# Reading the interface of a minibinder against a Listeria UPF0358 protein

The starting design was a helical minibinder of 93 residues that sat with its first and fourth helices against its target, the UPF0358 protein LMOf2365_1087 from Listeria monocytogenes serotype 4b. Every structure and outcome here was computed, with no binding measurements behind it.

Target sequence: MANKKIDHREEAVELLKQDAKRILQLIKVQMDNLTLPQCPAYEEVLDTQMYGLSREINFATRLGLIEPEEGKKLMSTLEKELSTLHELSMSKK

Starting binder: SKRKLRRLLRRAIRYARPLLDKLRPQIPPELVARIRRALGLDGDDDDDVDGLDVEDVEELIKELKENYNSKEAKQFIHNLEFIKFIMQQLQQQ

The predicted pose of the binder on its target:
Amino acid sequence: MANKKIDHREEAVELLKQDAKRILQLIKVQMDNLTLPQCPAYEEVLDTQMYGLSREINFATRLGLIEPEEGKKLMSTLEKELSTLHELSMSKK
Amino acid sequence: SKRKLRRLLRRAIRYARPLLDKLRPQIPPELVARIRRALGLDGDDDDDVDGLDVEDVEELIKELKENYNSKEAKQFIHNLEFIKFIMQQLQQQ
């Protein structure tokens, strides 16, 4: 039982990190291209993905697959980068 | 949800059309045809995104980055990266 739960915990963390990495890559692509015209759907896609990840983290936390602090750290990393993107976008104008 | 992602993908592809028009004089006609096929722009039904293959888009991004450095190419590549991201999310669901 303990080994099975530990295996699922490690897998859950890895899957959440992969999802977070994809969102981070999307944020960084936008940060690298602030002067280029951007598809109007970009912000909606990003917001939808951030919300989806927060729901996955909430689910994993409720199952005991991750500690709340682990989930907060993943989200904090992305929220920090998104805040930076917003600041850069506003200063360009 | 898959329905929302398909809608957003169609918007991103529609946005790509004028960007491709700007790039077209700079690239071989065969590459234009490959791009149109990869984005489903070579038929009458622009709304059918289910048959599109993300690997085709990945190959186009690589080739464009390796061979073209113009403002128009960078703009188009940026949009392709966004399209690729949406396609990848559709495949995971």
């Amino acid at each position: 039982m303990a080994n099975k739960k530990i295996d699922h915990r490690e897998e859950a963390v890895e899957l959440l990190k992969q999802d977070a990495k994809r969102i981070l890559q999307l944020i960084k692509v936008q940060m690298d291209n602030l002067t280029l015209p951007q598809c109007p759907a970009y912000e909606e896609v990003l917001d939808t993905q951030m919300y989806g990840l927060s729901r996955e983290i909430n689910f994993a936390t409720r199952l005991g697959l991750i500690e709340p602090e682990e989930g907060k750290k993943l989200m904090s990393t992305l929220e920090k980068e998104l805040s930076t993107l917003h600041e850069l976008s506003m200063s360009k104008k | 949800s898959k329905r929302k992602l398909r809608r957003l993908l169609r918007r991103a592809i529609r946005y790509a059309r004028p960007l491709l028009d700007k790039l077209r004089p700079q690239i071989p006609p065969e590459l234009v045809a490959r791009i149109r096929r990869a984005l489903g722009l070579d038929g009458d039904d622009d709304d059918d995104v289910d048959g599109l293959d993300v690997e085709d888009v990945e190959e186009l991004i690589k080739e464009l980055k390796e061979n073209y450095n113009s403002k128009e190419a960078k703009q188009f590549i940026h949009n392709l990266e966004f399209i690729k991201f949406i396609m990848q999310q559709l495949q995971q669901q």

On binder helix 1, Lys4 and Arg11 formed salt bridges with target Glu44, Leu8 lay against target Glu44 and Val45, and Tyr15 reached the end of a target loop. Helix 4 ran from that loop, where it placed His78, across a largely nonpolar patch around target Val45, which it covered with Phe82, Phe85 and Ile86.

A script chose the replacements, all in the binder. Each round was built on the running best, initially the starting design, and compared with it.

## The target loop and its flanks

Round 1 changed tyrosine 15 to histidine, glutamine 89 to threonine and glutamine 92 to lysine. Tyr15 had covered target Gln38, Cys39 and Pro40 and hydrogen-bonded to the Gln38 backbone. Gln89 had rested on target Gln49, while Gln92 grazed target Arg22. The set was predicted to diminish binding. No reliable pose emerged, though histidine may have been too short to reproduce tyrosine's contacts.

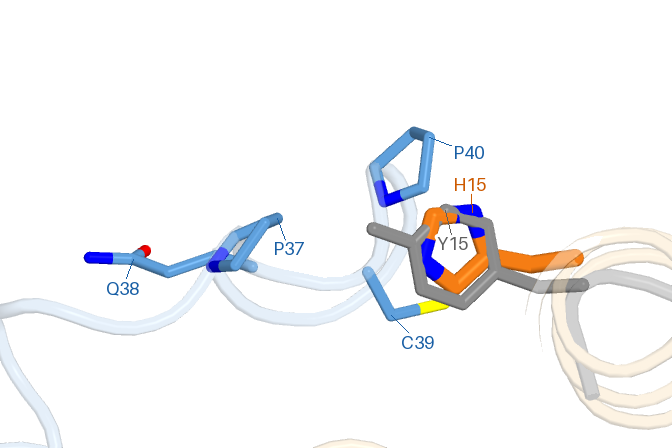
Tyrosine 15 to histidine beside target Pro37 through Pro40, with the old side chain gray, the new one orange and target residues blue. Only one of the repeated predictions is pictured each time, with dashes for its possible hydrogen bonds; the text follows the consensus of the predictions, so the two can differ.

Round 2 took lysine 74 to tyrosine and glutamine 92 to aspartate. The originals had only brushed target Leu36 and Arg22, respectively. Predicted binding stayed about level, and the starting design was kept. The variant's placement was uncertain, but the result fitted two peripheral positions.

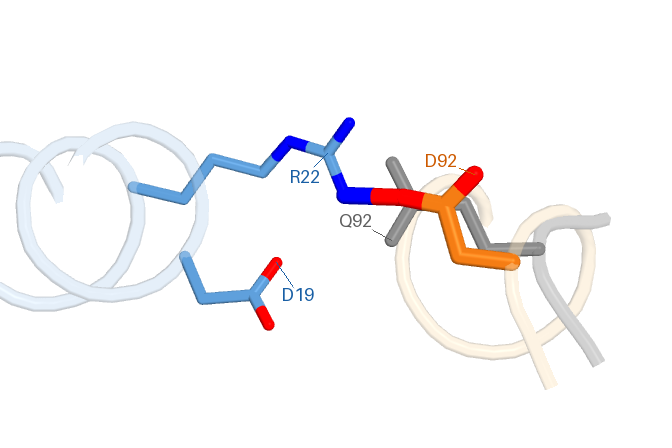
Glutamine 92 to aspartate, with target Asp19 and Arg22.

Round 3 combined leucine 5 to tyrosine, tyrosine 15 to methionine and histidine 78 to isoleucine. Leu5 had scarcely reached target Gln49, and Tyr15 had covered the loop's end. His78 had hydrogen-bonded to target Gln30 and also touched Asn33 and Leu36. Together these replacements were predicted to diminish binding. The new contacts were unclear; removing both hydrogen-bonding rings beside the loop was one possible cause.

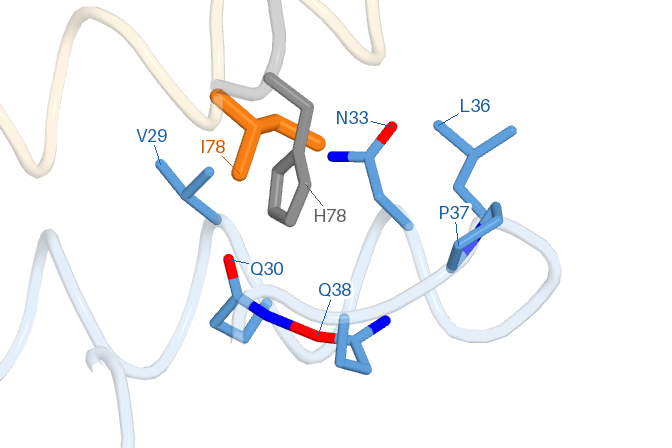
Histidine 78 to isoleucine near target Val29, Gln30, Asn33 and Leu36.

Round 4 repeated tyrosine 15 to histidine, adding glutamate 66 to lysine and glutamine 89 to methionine. Tyr15 had met target Gln38 through Pro40 and Gln89 had met target Gln49, whereas Glu66, on helix 3, had no lasting partner. The prediction was diminished binding, without a dependable pose. Like round 1, this altered both positions 15 and 89, so their effects could not be separated.

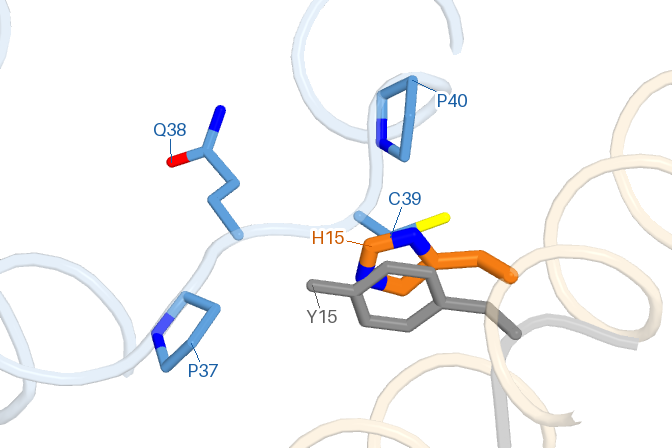
Tyrosine 15 to histidine, with target Pro37, Gln38, Cys39 and Pro40.

## Along helix 4

Round 5 changed histidine 78 to threonine, phenylalanine 85 to tyrosine and isoleucine 86 to methionine. His78 had bonded to target Gln30, Phe85 had lain across target Arg22, Leu26, Val45 and Gln49, and Ile86 had shared Val45. The combination was predicted to diminish binding. Its geometry was unresolved, but threonine offered less surface, and tyrosine's hydroxyl may have been awkward in a partly nonpolar site.

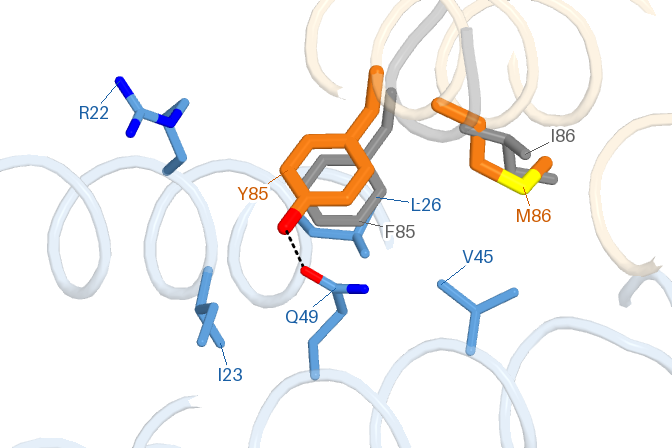
Phenylalanine 85 to tyrosine and isoleucine 86 to methionine, among target Arg22, Ile23, Leu26, Val45 and Gln49.

Round 6 made one replacement, lysine 74 to methionine, at a residue that had just skimmed target Leu36. It was predicted to diminish binding, and the binder could not be placed reliably. So faint a contact did not explain this. Neither did charge loss alone, since round 2 had also removed the lysine.

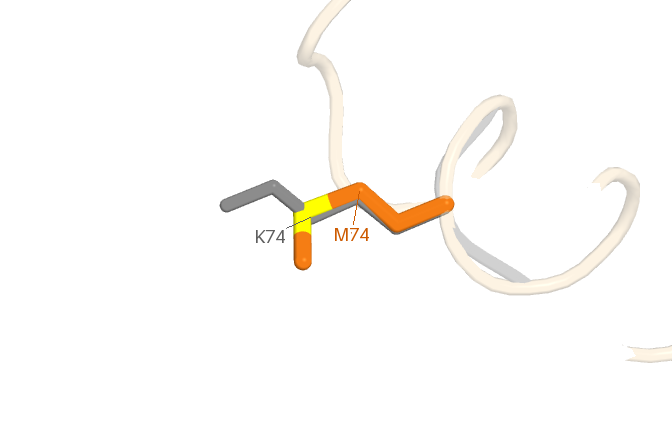
Lysine 74 to methionine, with the old binder overlaid on the new pose and no target residue near enough to draw.

Round 7 took tyrosine 15 to leucine, histidine 78 to alanine and phenylalanine 82 to valine. The first two had flanked the target loop, and Phe82 had nestled among target Cys39, Ala41, Tyr42 and Val45. Binding was predicted to diminish. No trustworthy arrangement was found, and trading three rings for smaller side chains plausibly left the interface underfilled.

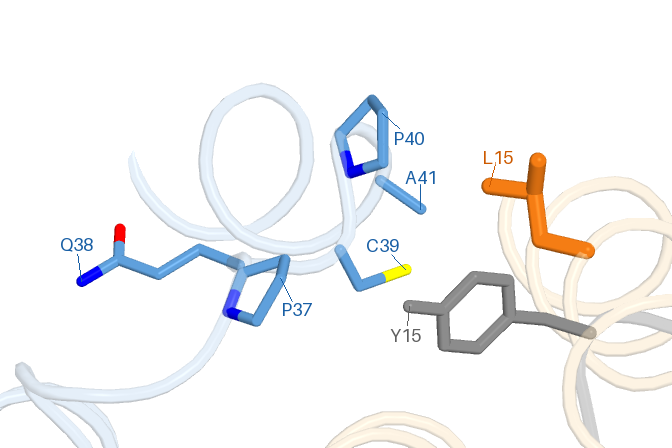
Tyrosine 15 to leucine beside target Pro37 through Ala41.

Round 8 changed glutamine 92 to alanine in the binder's tail, where it had grazed target Arg22. This was predicted to leave binding essentially unchanged and was not kept. Ala92 grazed the same arginine, suggesting that the glutamine side chain contributed little. Elsewhere, binder Glu81 picked up target Val29, and binder Phe85 reached target Ile23.

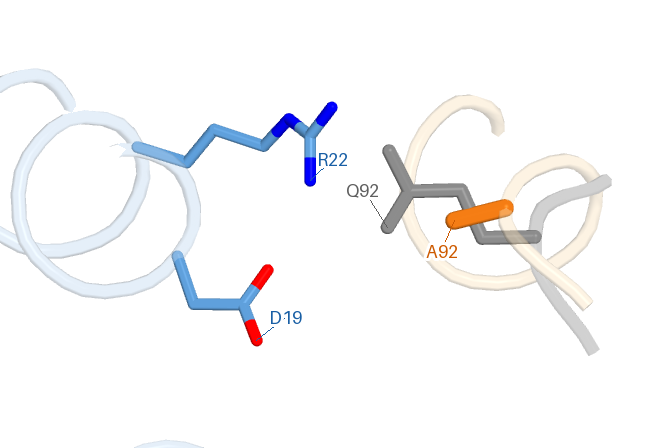
Glutamine 92 to alanine, with target Asp19 and Arg22.

Round 9 combined phenylalanine 82 to valine, phenylalanine 85 to lysine and glutamine 89 to alanine. Both rings had covered target Val45 and its surroundings, and Gln89 had touched target Gln49. These replacements were predicted to diminish binding. The modelled pose was doubtful, but losing nonpolar bulk while putting a charge near target Leu26 and the positive Arg22 was a likely burden.

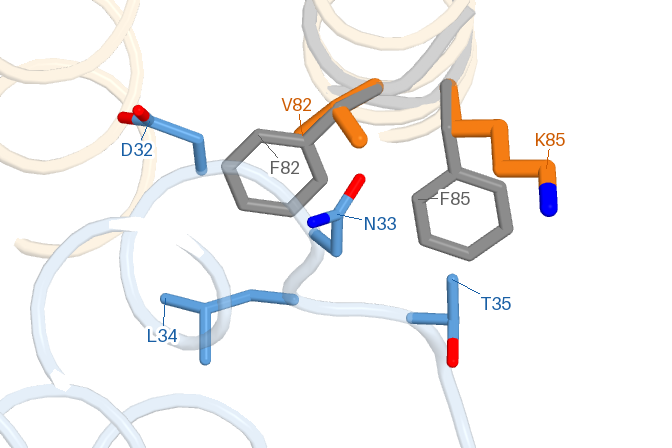
Phenylalanine 82 to valine and phenylalanine 85 to lysine, with the old binder overlaid on the new pose and target Asp32 through Thr35 drawn.

## The polar rim

Round 10 changed aspartate 46 to glutamate and glutamine 89 to glutamate. Asp46, in a binder loop, had made no consistent contact, while Gln89 had leaned on target Gln49. Predicted binding hardly moved, so the running best stood. Glu89 kept that contact and added a salt bridge to target Arg22. Exposed ion pairs often barely repay the cost of shedding water, which may have applied here.

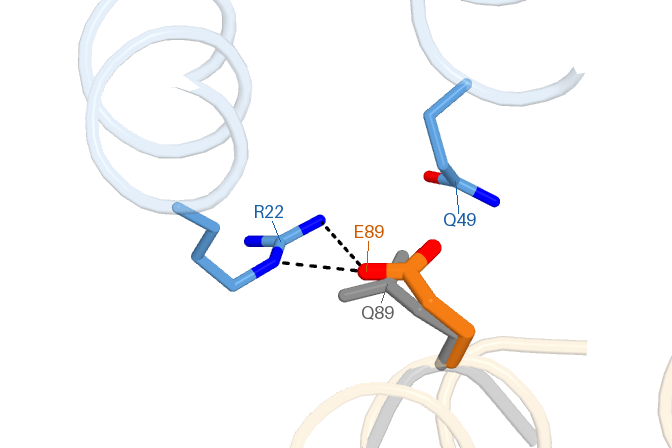
Glutamine 89 to glutamate, with target Arg22 and Gln49.

Round 11 took lysine 4 to asparagine, leucine 5 to serine and histidine 78 to asparagine. Lys4 had paired with target Glu44 and hydrogen-bonded to Thr48, Leu5 had brushed target Gln49, and His78 had bonded to target Gln30. Binding was predicted to remain similar, and nothing was carried forward. Although the pose was uncertain, this hinted that the original polar contacts were dispensable or replaceable.

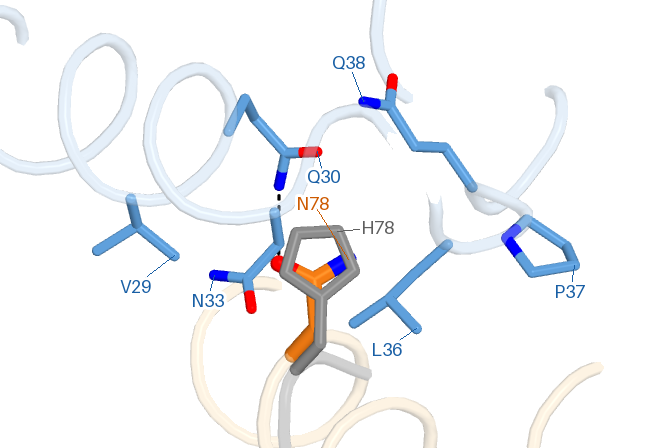
Histidine 78 to asparagine near target Gln30, Asn33, Leu36 and Gln38.

## Both sides of the target loop

Round 12 changed histidine 78 to phenylalanine. The histidine had sat against target Gln30, Asn33 and Leu36, with its hydrogen bond to Gln30. This was predicted to boost binding greatly, and the variant became the running best.

Phe78 gave up the hydrogen bond but kept those neighbours and extended to target Val29 and Gln38. Binder Glu81 also met target Val29, while binder Gln75 left target Pro37. The site apparently favored a broad nonpolar ring, able to cover valine, leucine and the carbon stems of polar side chains. Isoleucine had not shown this benefit, though its companion replacements clouded the comparison.

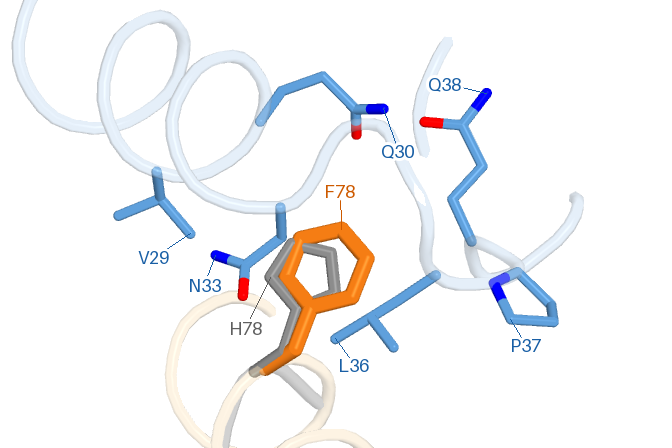
Histidine 78 to phenylalanine among target Val29, Gln30, Asn33, Leu36, Pro37 and Gln38.

Round 13 changed tyrosine 15 to serine. In the running best, Tyr15 had lain over target Gln38, Cys39 and Pro40 without its earlier hydrogen bond. The replacement was predicted to diminish binding sharply, and no convincing pose remained. Serine retained a hydroxyl but lacked the ring and its reach. Aromatic rings stack well against proline, so lost packing was the likely cause.

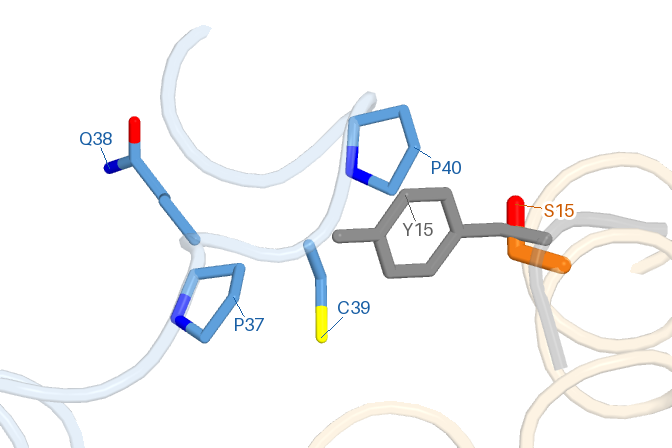
Tyrosine 15 to serine beside target Pro37 through Pro40.

Round 14 combined arginine 7 to lysine, phenylalanine 78 to alanine and phenylalanine 85 to lysine. Arg7 had formed a salt bridge with target Glu44, Phe78 had filled the site beside the loop, and Phe85 had spanned target Leu26 and Val45. Binding was predicted to diminish steeply. The new contacts could not be established, but stripping away the ring gained in round 12 probably contributed, as might the charge at position 85.

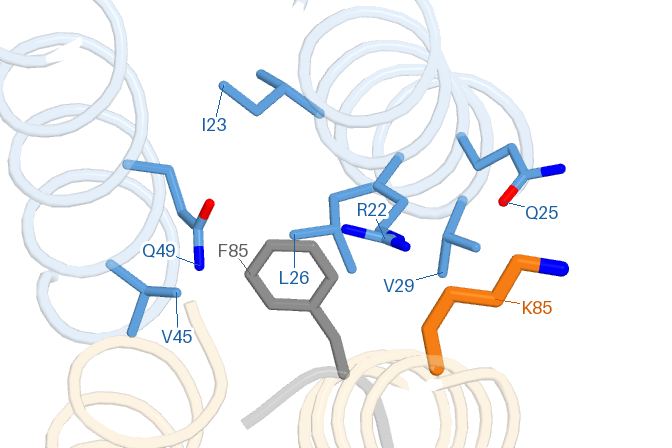
Phenylalanine 85 to lysine near target Arg22, Leu26, Val45 and Gln49.

## The target helix from Pro40 to Gln49

Round 15 took arginine 11 to tyrosine and glutamate 81 to methionine. Arg11 had touched target Ala41 and paired with Glu44, and Glu81 had rested on target Val29. The pair was predicted to make little difference to binding and was not retained. Tyr11 covered target Cys39, Pro40 and Ala41, and Met81 stayed on target Val29. Binder Arg7 also lost its salt bridge, so added packing may have offset lost charge pairing.

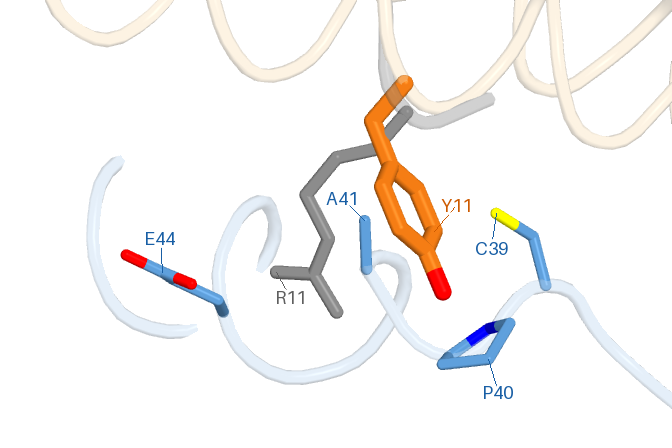
Arginine 11 to tyrosine, with target Cys39, Pro40, Ala41 and Glu44.

Round 16 changed arginine 7 to lysine, phenylalanine 82 to isoleucine and phenylalanine 85 to valine. Arg7 had paired with target Glu44, and the rings had covered the patch around target Val45. The set was predicted to diminish binding substantially. Lys7 found no stable partner, Ile82 kept only target Cys39 and Tyr42, and Val85 kept only target Arg22 and Leu26. Neither of these beta-branched side chains reached target Val45, suggesting that the centre of the interface was poorly filled.

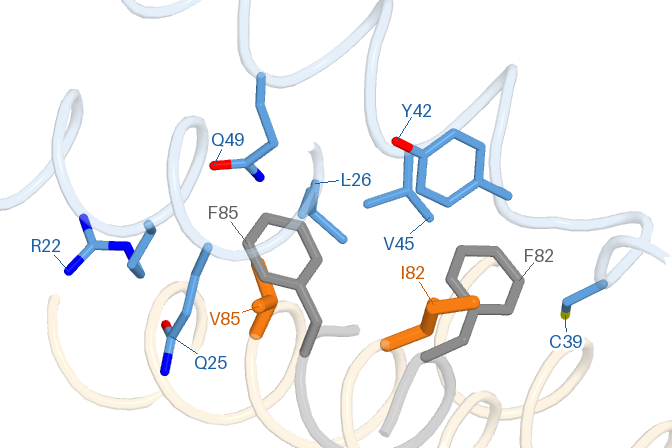
Phenylalanine 82 to isoleucine and phenylalanine 85 to valine, near target Arg22, Leu26, Cys39, Tyr42 and Val45.

Round 17 paired alanine 38 to isoleucine with phenylalanine 82 to leucine. Binder Ala38, on helix 2, had no regular contact, while Phe82 had met target Cys39, Ala41, Tyr42 and Val45. This was predicted to boost binding, and both replacements joined Phe78 in the running best.

Leu82 preserved the ring's partners, perhaps because leucine branches farther from the backbone than isoleucine or valine and fitted the space better. The backbone of binder Phe78 gained a hydrogen bond to target Tyr42, and binder Lys71 and Gln75 settled against target Leu36 and Pro37, respectively. Ile38 stayed out of the interface, but an indirect contribution could not be excluded.

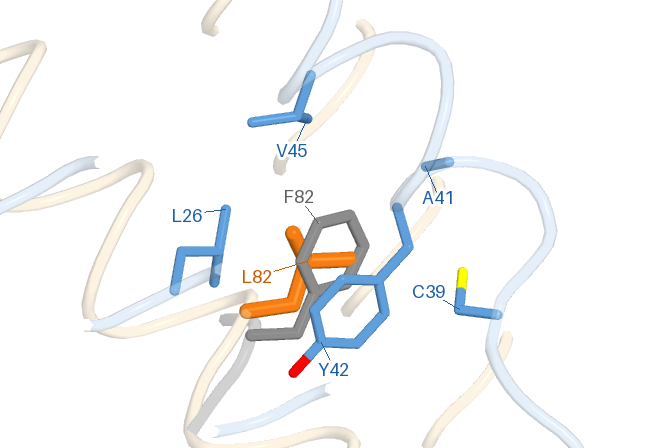
Phenylalanine 82 to leucine among target Leu26, Cys39, Ala41, Tyr42 and Val45.

Round 18 changed leucine 5 to methionine, glutamine 88 to glutamate and glutamine 89 to aspartate. Leu5 had skimmed target Gln49, Gln89 had rested against it, and Gln88 had lacked a steady partner. The three were predicted to boost binding and were carried forward.

Met5 reached target Val45, Glu88 formed a salt bridge with target Arg22, and Asp89 hydrogen-bonded to target Gln49. That arginine also bonded to the backbone of binder Phe85. Extra nonpolar cover and a better-connected polar rim could both have helped, but no replacement was isolated, and a bridge to Arg22 had not sufficed in round 10.

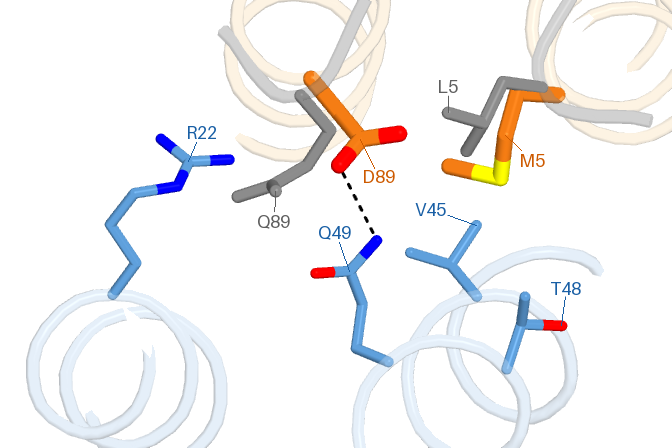
Glutamine 89 to aspartate and leucine 5 to methionine, with target Arg22, Val45, Thr48 and Gln49.

## The whole interface

The round 18 design was the overall best, carrying Met5, Ile38, Phe78, Leu82, Glu88 and Asp89. Its interface was modelled with confidence, and it was predicted to bind far better than the start.

Final binder: SKRKMRRLLRRAIRYARPLLDKLRPQIPPELVARIRRILGLDGDDDDDVDGLDVEDVEELIKELKENYNSKEAKQFIFNLELIKFIMEDLQQQ

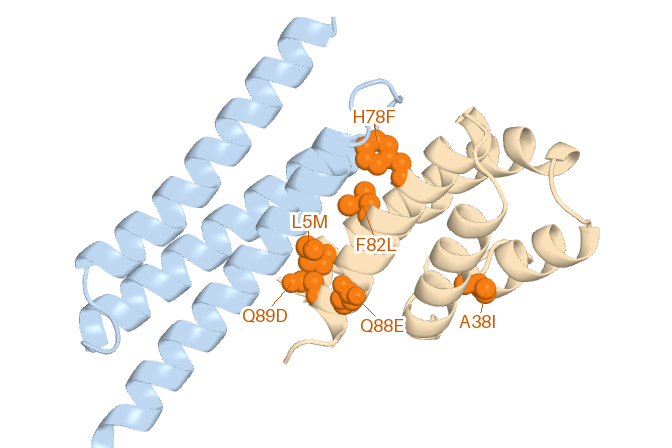
The final complex, with the target pale blue, the binder pale orange and side chains differing from the start as orange spheres.

The predictions favored aromatic rings on both sides of the target loop. Binder Phe78 and Tyr15 had the clearest support, each from a single replacement with a large effect. Around target Val45, they favored nonpolar side chains with enough reach: leucine or phenylalanine at binder position 82 and phenylalanine at 85, accompanied by Met5, Leu8 and Ile86.

At the rim, the favored design faced target Glu44 with Lys4 and Arg7, and target Arg22 and Gln49 with Glu88 and Asp89, although individual salt bridges seemed less decisive than packing. The predictions argued against serine at binder position 15 and methionine at 74. On the less direct evidence of combined replacements, they also disfavored alanine at 78, valine or isoleucine at 82, and valine or lysine at 85.